Client: What is the target, and where is the site?

Consultant: It is an Ariadne domain-containing protein from Acariformes, possibly just one domain. The site is mostly helical, formed by residues from Tyr10 to Trp17, Tyr67 to Tyr78 and Glu124 to Ser137. All structures and binding outcomes here are computed by a model rather than measured.

Client: The target sequence is: MNAREALKKYLFYYERWENHARSLRLEAQTLEQIKTRIHEKVMSNKGTWIDWQYLLDAASLLAKCRYTLQYTYPYAYYMESSRKQLFEYQQAQLEAEIENLSWKIERAETTDRGELENQMDIAEKRRSTLLKDFLSS

The starting binder, a nanobody numbered sequentially along its chain, is: QVQLQESGGGLVQSGGSLRLSCAASRNIRDLFVMGWYRQAPGNQRELVASITGDGSTNYVDSVKGRFTISRDIAENTVYLQMNSLNPEDTAVYYCKGIWPRGPSLPPYWGKGTQVTVSS

The two are predicted to dock like this:
Amino acid sequence: MNAREALKKYLFYYERWENHARSLRLEAQTLEQIKTRIHEKVMSNKGTWIDWQYLLDAASLLAKCRYTLQYTYPYAYYMESSRKQLFEYQQAQLEAEIENLSWKIERAETTDRGELENQMDIAEKRRSTLLKDFLSS
Amino acid sequence: QVQLQESGGGLVQSGGSLRLSCAASRNIRDLFVMGWYRQAPGNQRELVASITGDGSTNYVDSVKGRFTISRDIAENTVYLQMNSLNPEDTAVYYCKGIWPRGPSLPPYWGKGTQVTVSS
């Protein structure tokens, strides 16, 4: 790999890192909005905090997924070729699950709870697998 | 640059407990992830447990419920509490740390600590 190609690959991974860092900052605001909406529902006798806890769990998981994925991008740059393709495929899979989870959280009032919880399970499995592979020597 | 020092290994009887420590020379508040690994003679080094900077933990199936990874930011140390030990847990245990710094930072390994579980 020549220096020009290495630089292009580095900038590609840096851009993805930056996008997730920005999304994490914005999603902290989303978490506070979710807490406010839950408070309003409890105050209007539309359930208890326990009934709505799954939304907080979903937002927390989304943040964990982005945190994990964000810091794997620079590592992929240094991976040997035999591991790199599979690892980048796993990154792409988690990226897709993150976007789906983010979209469902933003539409929480119209998203079926079971669908959201199923997406959470999928995303956590992808996150755990990626992190395990990231940590393998 | 970064030094990791494991301690707490030793000889213990089956069913016993040990607590391993991994002291870091760099502030672990900004640590991305720390992992504990083990290597038995004739085997490849395997991941056992990990903790990310946000406090999330992960374990391999063979140690779930028996091992607990934790951290103490004030002591700048990551721990592995190992309970219900059996002879198959005998290995050299290593810690590995990864800190974010710009686009990449090489992983740092400790020198290892021997854990021996007698029957």

How would you describe the impact of Pro103→Phe, in CDR3, on binding?

Consultant: Strongly positive, by prediction. The starting binder has no reliable placement, whereas Phe103 settles among target Tyr10, Tyr13, Tyr14, Trp17, Tyr73, Pro74 and Tyr77. A large, flat ring probably fills this aromatic pocket as proline cannot. This becomes the working design.

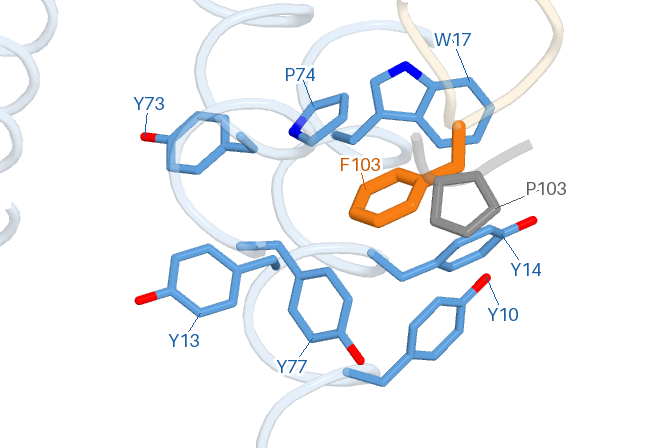
Pro103→Phe beside target Tyr10, Tyr13, Tyr14, Trp17, Tyr73, Pro74 and Tyr77, with the old side chain gray, the new one orange and the target's residues blue. Here and below, any dashes link polar atoms that lie close in one sampled model; the description keeps to bonds found in a majority of the models.

Client: Phe32→Trp/Ser56→Thr/Phe103→Val binds about as well as the working design. True or false?

Consultant: False; predicted binding is far worse, with no dependable pose. In the working design, CDR1's Phe32 lies against target Tyr67, Thr68, Tyr71, Leu131 and Phe134, and CDR2's Ser56 hydrogen-bonds to target Arg127. Tryptophan may crowd its patch and valine underfill the aromatic pocket, but their effects cannot be separated.

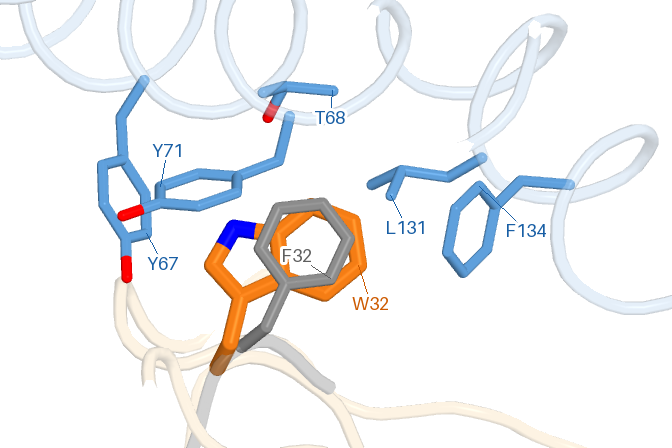
Phe32→Trp, laid onto the earlier pose, with target Tyr67, Thr68, Tyr71, Leu131 and Phe134.

Client: Does Phe32→Leu/Ser50→Gln/Tyr59→Phe retain less affinity?

Consultant: Yes, far less is expected, and again the placement is uncertain. CDR2's Ser50 and Tyr59 only graze target Leu135 and Lys132, respectively, so losing the well-embedded Phe32 ring is a plausible, unproven cause.

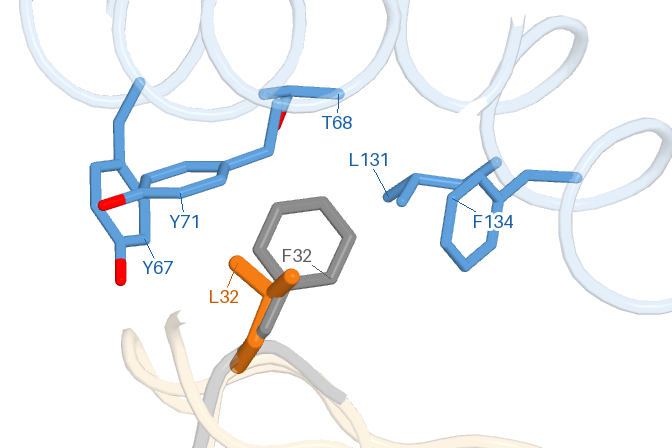
Phe32→Leu, laid onto the earlier pose, with target Tyr67, Thr68, Tyr71, Leu131 and Phe134.

Client: Is Asn58→Asp/Gly102→Asp/Pro107→Ala an improvement or a regression?

Consultant: A predicted improvement. In CDR2, Asp58 keeps asparagine's hydrogen bond to target Ser128 and adds a salt bridge to Arg127, which may outweigh the like charge of nearby Glu124. In CDR3, position 102 brushes target Trp17 before and after, while 107 makes no lasting contact. Binder Leu31, Thr52 and Asp54 also engage target Tyr67. All three replacements join the working design.

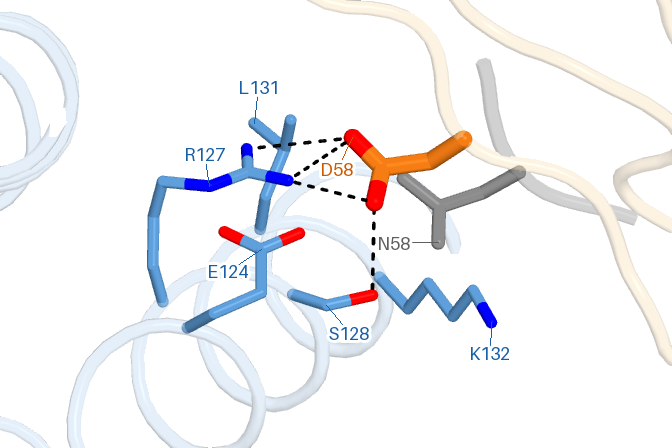
Asn58→Asp with target Glu124, Arg127, Ser128, Leu131 and Lys132.

Client: How would Gly53→Ile, in CDR2, change the interaction?

Consultant: It is predicted to weaken it. Gly53 lightly touches target Tyr67; isoleucine finds no stable partner, and binder Leu31, Thr52 and Asp54 all lose that tyrosine. Despite new salt bridges to target Lys64 and Lys132, the extra bulk seems poorly accommodated in this pose.

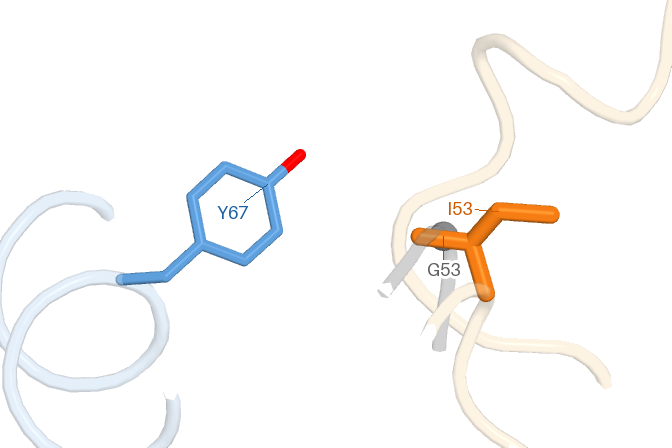
Gly53→Ile with target Tyr67.

Client: What is the impact of Asp54→Asn/Arg101→Glu/Ser104→Gly?

Consultant: Negative, most likely. Position 54 stays against target Tyr67, CDR3's 101 remains unengaged, and Gly104 gains a faint contact with target Tyr78. The binder shifts, gaining contacts with target Leu131, but Phe103 loses target Tyr10 and Tyr13, and Asp58 its bond to target Ser128. Those losses may explain the decline.

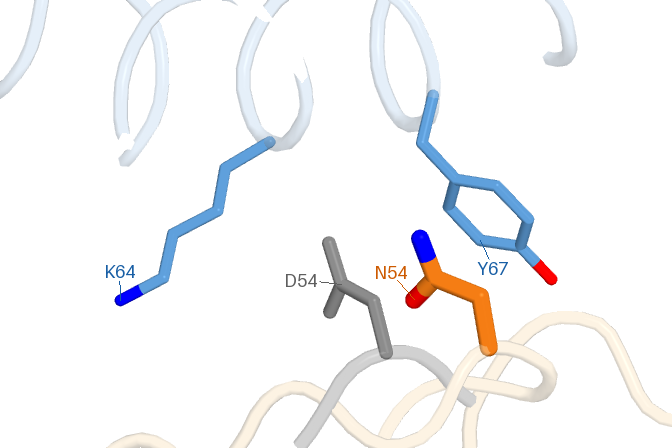
Asp54→Asn with target Lys64 and Tyr67.

Client: Suppose I claim that Asp58→Asn/Asp102→Gly/Phe103→Pro binds on par with the working design.

Consultant: False; the model has it binding far worse. Asn58 hydrogen-bonds to target Arg127 and Ser128 without a salt bridge, and Gly102 loses target Trp17. Of the whole aromatic pocket, Pro103 engages only target Tyr10, which is probably the main cost.

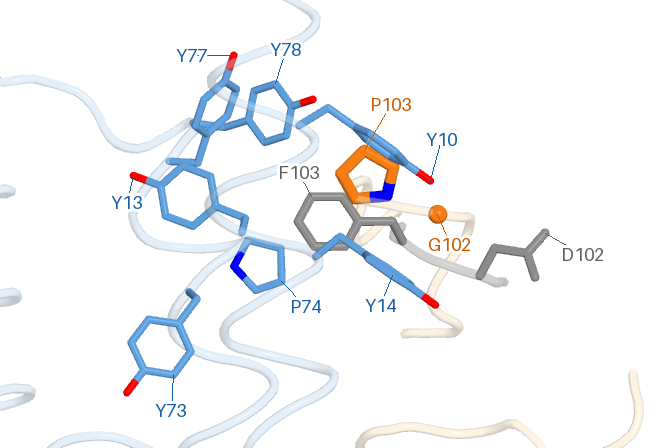
Phe103→Pro and Asp102→Gly with target Tyr10, Tyr13, Tyr14, Tyr73, Pro74, Tyr77 and Tyr78.

Client: Would Phe32→Val/Ser56→Ala/Phe103→Tyr hold less affinity?

Consultant: Yes, much less, as modelled. Val32 keeps target Tyr71 and Phe134 but loses Tyr67 and Thr68, while Ala56 rests against target Lys64. Tyr103 merely skims target Tyr14, Pro74 and Tyr78. Its hydroxyl may not fit the pocket, although the other replacements cloud that inference.

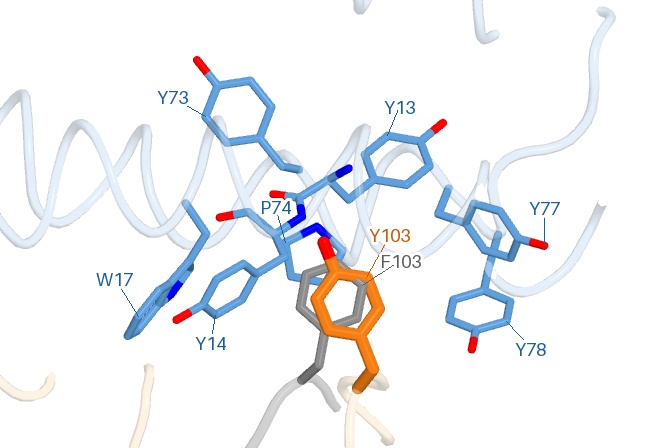
Phe103→Tyr with target Tyr13, Tyr14, Trp17, Tyr73, Pro74, Tyr77 and Tyr78.

Client: Is Asp58→Asn alone a step forward or back?

Consultant: A predicted step back. The hydrogen bond to target Ser128 survives, but the Arg127 salt bridge goes, as do several contacts with target Tyr67. This single replacement suggests that the negative charge helps here, even near target Glu124.

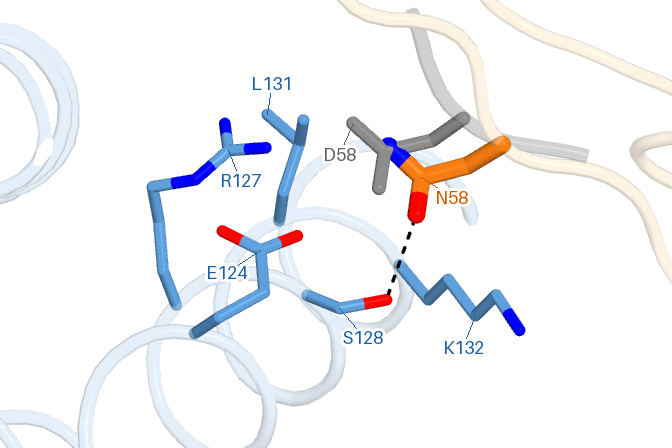
Asp58→Asn with target Glu124, Arg127, Ser128, Leu131 and Lys132.

Client: What would Gly53→Asp/Asp58→Gly/Tyr59→Leu do to the interaction?

Consultant: It is expected to weaken it greatly. Asp53 meets target Tyr67, but binder Leu31, Thr52 and Asp54 lose it. Gly58 gives up the bonds to target Arg127 and Ser128, and Leu59 lacks Tyr59's backbone hydrogen bond to target Lys132. CDR2 appears to lose its polar hold on that helix.

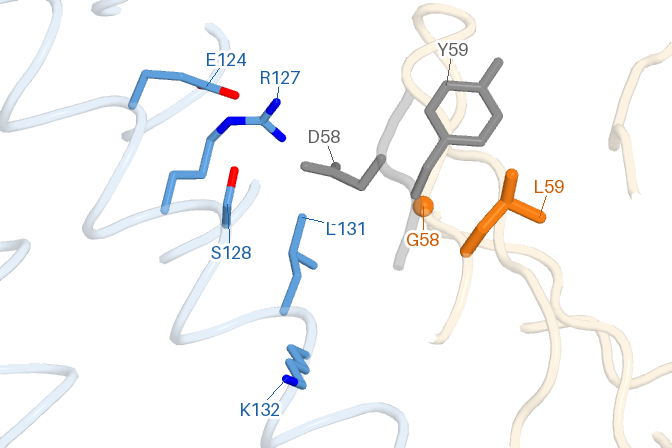
Asp58→Gly and Tyr59→Leu with target Glu124, Arg127, Ser128, Leu131 and Lys132.

Client: How would you rate the impact of Leu31→Val/Ser50→Met/Leu105→Glu?

Consultant: Very negative, by prediction. Val31 loses the backbone hydrogen bond to target Tyr67, though Met50 reaches further than serine, against target Leu131, Lys132 and Leu135. CDR3's Leu105 nestles among target Tyr71, Pro74, Tyr75 and Phe134, whereas glutamate makes only a backbone hydrogen bond with Tyr75. A charge probably suits that nonpolar patch poorly.

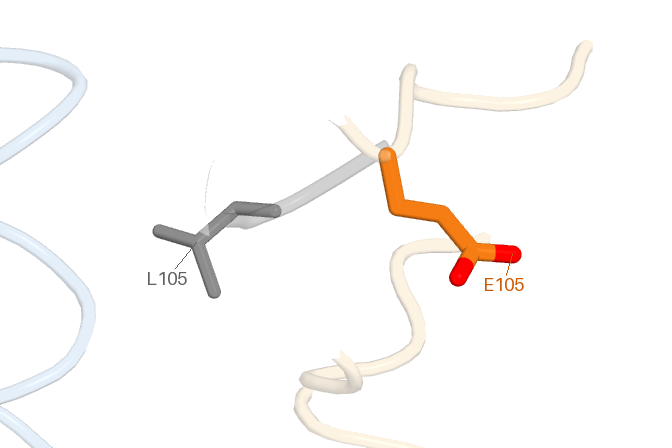
Leu105→Glu, with the old binder laid onto the new pose and no target residue close enough to draw.

Client: True or false: Thr52→Phe/Asp54→Gln/Asp58→Gln binds about equally to the working design.

Consultant: False; computed binding is worse. Phe52 keeps target Leu131 but loses Tyr67, while Gln54 keeps Tyr67 and adds target Lys64. Gln58 bonds to the backbone of target Ser128 but cannot form the Arg127 salt bridge, consistent with charge mattering in this pose.

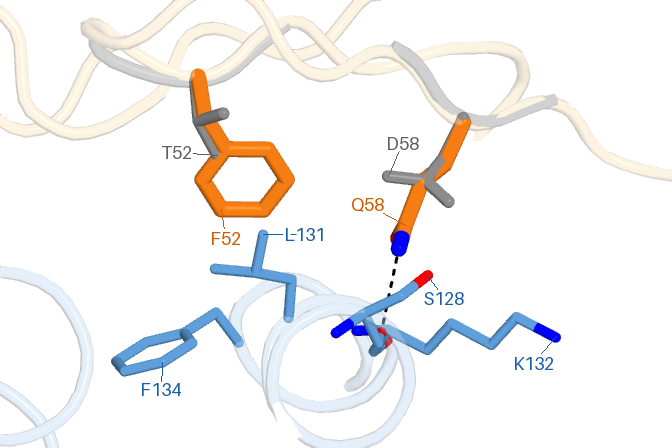
Asp58→Gln and Thr52→Phe, with the old binder laid onto the new pose, beside target Ser128, Leu131, Lys132 and Phe134.

Client: Does Arg101→Leu retain less affinity?

Consultant: No, predicted affinity is about the same. Neither side chain makes a persistent target contact, which may be why the swap is tolerated. The working design keeps Arg101.

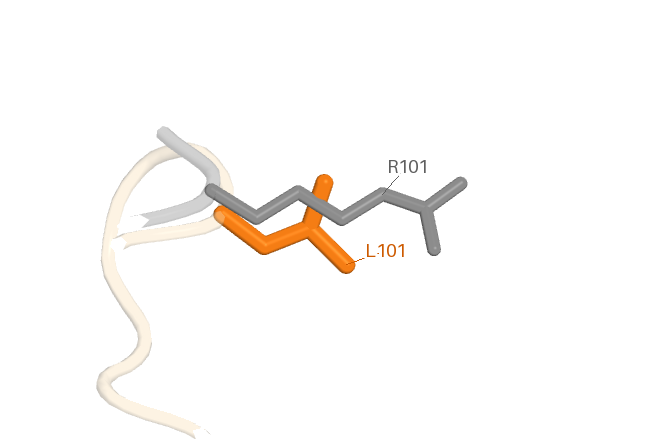
Arg101→Leu, with no target residue close enough to draw.

Client: Is Ser50→Asp/Asp58→Asn/Pro100→Asp an improvement or a regression?

Consultant: A large predicted regression, leaving no trustworthy pose. Ser50 borders target Leu131 and Leu135, and CDR3's Pro100 lies against target Tyr71. Charges beside those nonpolar surfaces may compound the loss of Asp58's salt bridge.

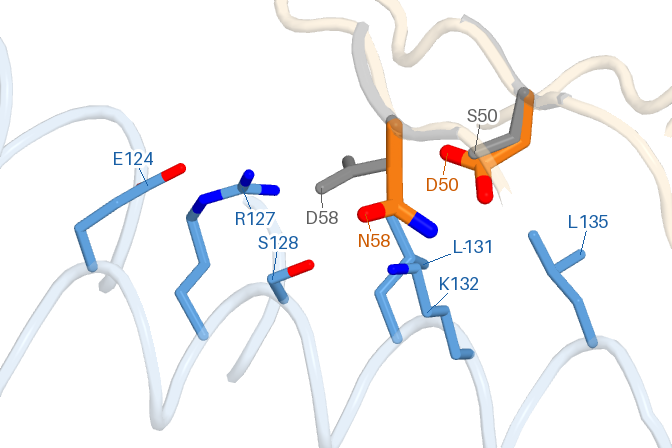
Asp58→Asn and Ser50→Asp, laid onto the earlier pose, with target Glu124, Arg127, Ser128, Leu131, Lys132 and Leu135.

Client: How would Pro100→Arg/Asp102→Gly/Phe103→Pro alter binding?

Consultant: It should weaken it sharply, according to the model, which finds no convincing placement. The variant removes both the proline against target Tyr71 and the ring in the aromatic pocket. Losing that ring could be enough by itself.

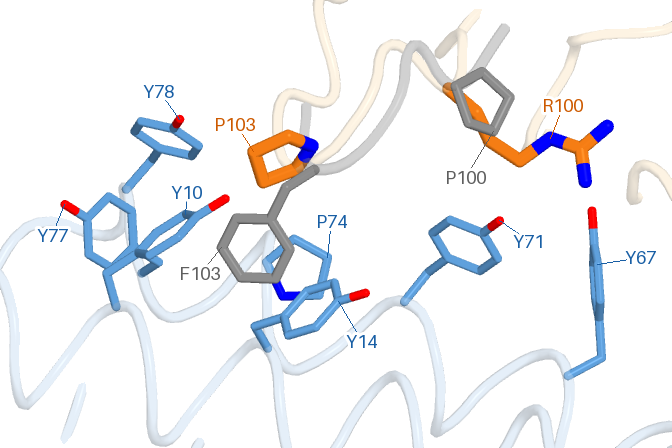
Phe103→Pro and Pro100→Arg with target Tyr10, Tyr14, Tyr67, Tyr71, Pro74, Tyr77 and Tyr78.

Client: What effect does Thr52→Ser/Asp54→Asn/Tyr59→Leu have?

Consultant: A strongly negative one, most likely. Thr52 sits against target Tyr67 and Leu131, but the smaller serine only grazes Leu131. Asn54 loosens from Tyr67, and Leu59 trades a backbone hydrogen bond to target Lys132 for a slight touch. Several small CDR2 losses may add up.

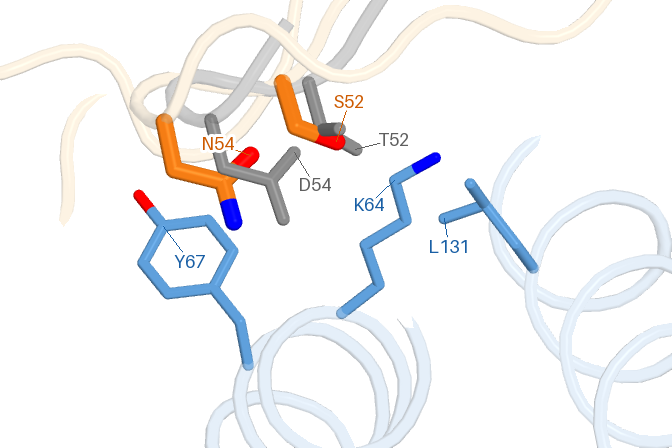
Asp54→Asn and Thr52→Ser with target Lys64, Tyr67 and Leu131.

Client: My claim is that Gly53→Ile/Asp54→Asn/Ser104→Gly and the working design bind about equally. True?

Consultant: False; the variant is predicted to bind better. The pose shifts, and positions 53 and 54 leave target Tyr67. Ile53 meets target Leu131, as do binder Phe32 and Val33, while Asn54 hydrogen-bonds to target Glu124 and Ser128. An amide plausibly suits that acidic neighbor better than aspartate would. Gly104 brushes target Tyr71 and Pro74, where serine had no steady contact. Each replacement also appears in a variant predicted to be weaker, so the benefit seems to depend on the combination. All three enter the working design.

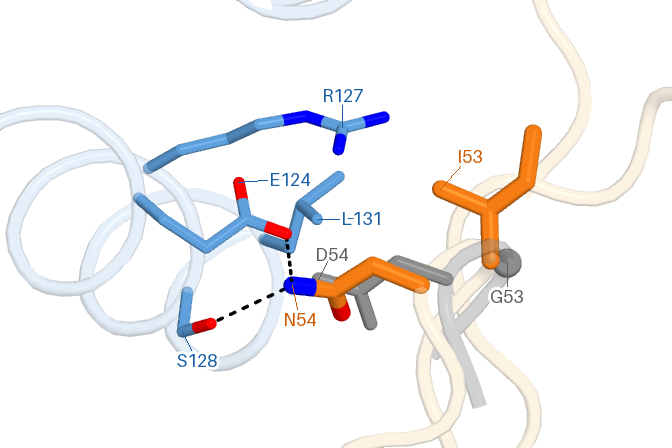
Asp54→Asn and Gly53→Ile, with the old binder laid onto the new pose, beside target Glu124, Arg127, Ser128 and Leu131.

Client: Does Thr52→Tyr/Ile53→Thr/Phe103→Gly keep less affinity than that working design?

Consultant: Yes, far less is predicted, with no reliable pose. Thr52 lies against target Leu131 and Lys132, and Ile53 against Leu131, so both replacements may disturb that fit. Glycine leaves no side chain for the aromatic pocket, probably the greatest loss.

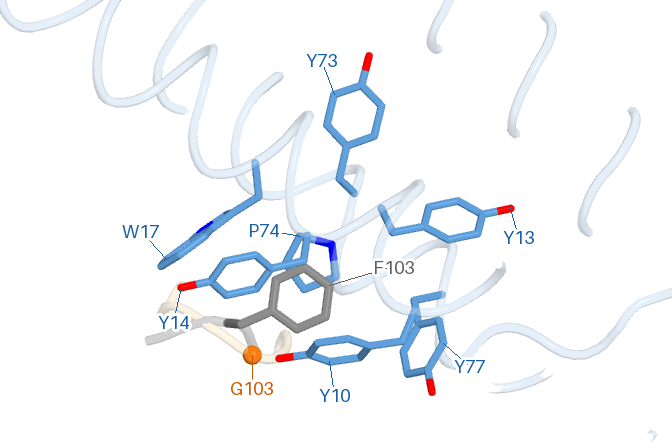
Phe103→Gly, laid onto the earlier pose, with target Tyr10, Tyr13, Tyr14, Trp17, Tyr73, Pro74 and Tyr77.

Client: Which design is best overall?

Consultant: The one carrying Gly53→Ile/Asp54→Asn/Asn58→Asp/Gly102→Asp/Pro103→Phe/Ser104→Gly/Pro107→Ala. It is predicted to bind far better than the start, with a confidently modelled interface.

Its sequence is: QVQLQESGGGLVQSGGSLRLSCAASRNIRDLFVMGWYRQAPGNQRELVASITINGSTDYVDSVKGRFTISRDIAENTVYLQMNSLNPEDTAVYYCKGIWPRDFGLPAYWGKGTQVTVSS

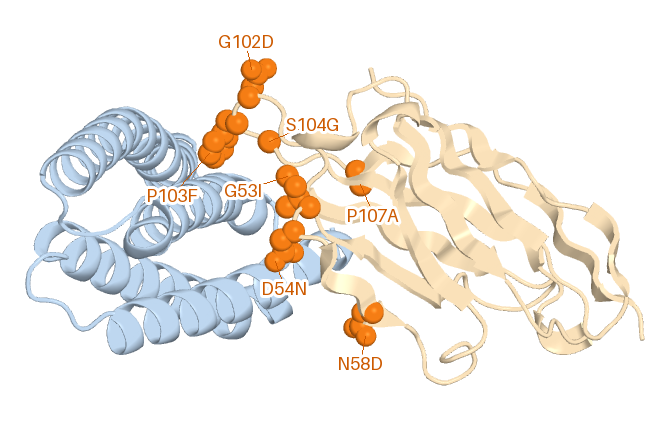
The whole final complex, with the target pale blue, the binder pale orange and side chains differing from the start as orange spheres.

Client: So what does this target want from a binder?

Consultant: Above all, the predictions favor phenylalanine at binder position 103, in the aromatic pocket around target Tyr13, Trp17 and Tyr77. They also favor nonpolar cover for the patch around target Tyr71 and Phe134, supplied by binder Phe32, Ile98, Pro100 and Leu105. Binder Val33, Leu47, Thr52 and Ile53 extend that cover over target Leu131 and Leu135.

Polar groups complete the interface. Binder Asn54 hydrogen-bonds to target Glu124 and Ser128, Ser56 to target Lys132, and Lys96 to the backbone of target Leu135 and Ser137. Aspartate is favored at binder 58, though its salt bridge belongs to the earlier pose and it now rests against target Lys132. Binder position 101 tolerates leucine.

The predictions argue against replacing Phe103 and, less directly, against resizing Phe32 or putting charges at binder 50, 100 or 105, since that evidence comes from combined replacements. They favor Ile53 only alongside Asn54 and Gly104, in the shifted pose.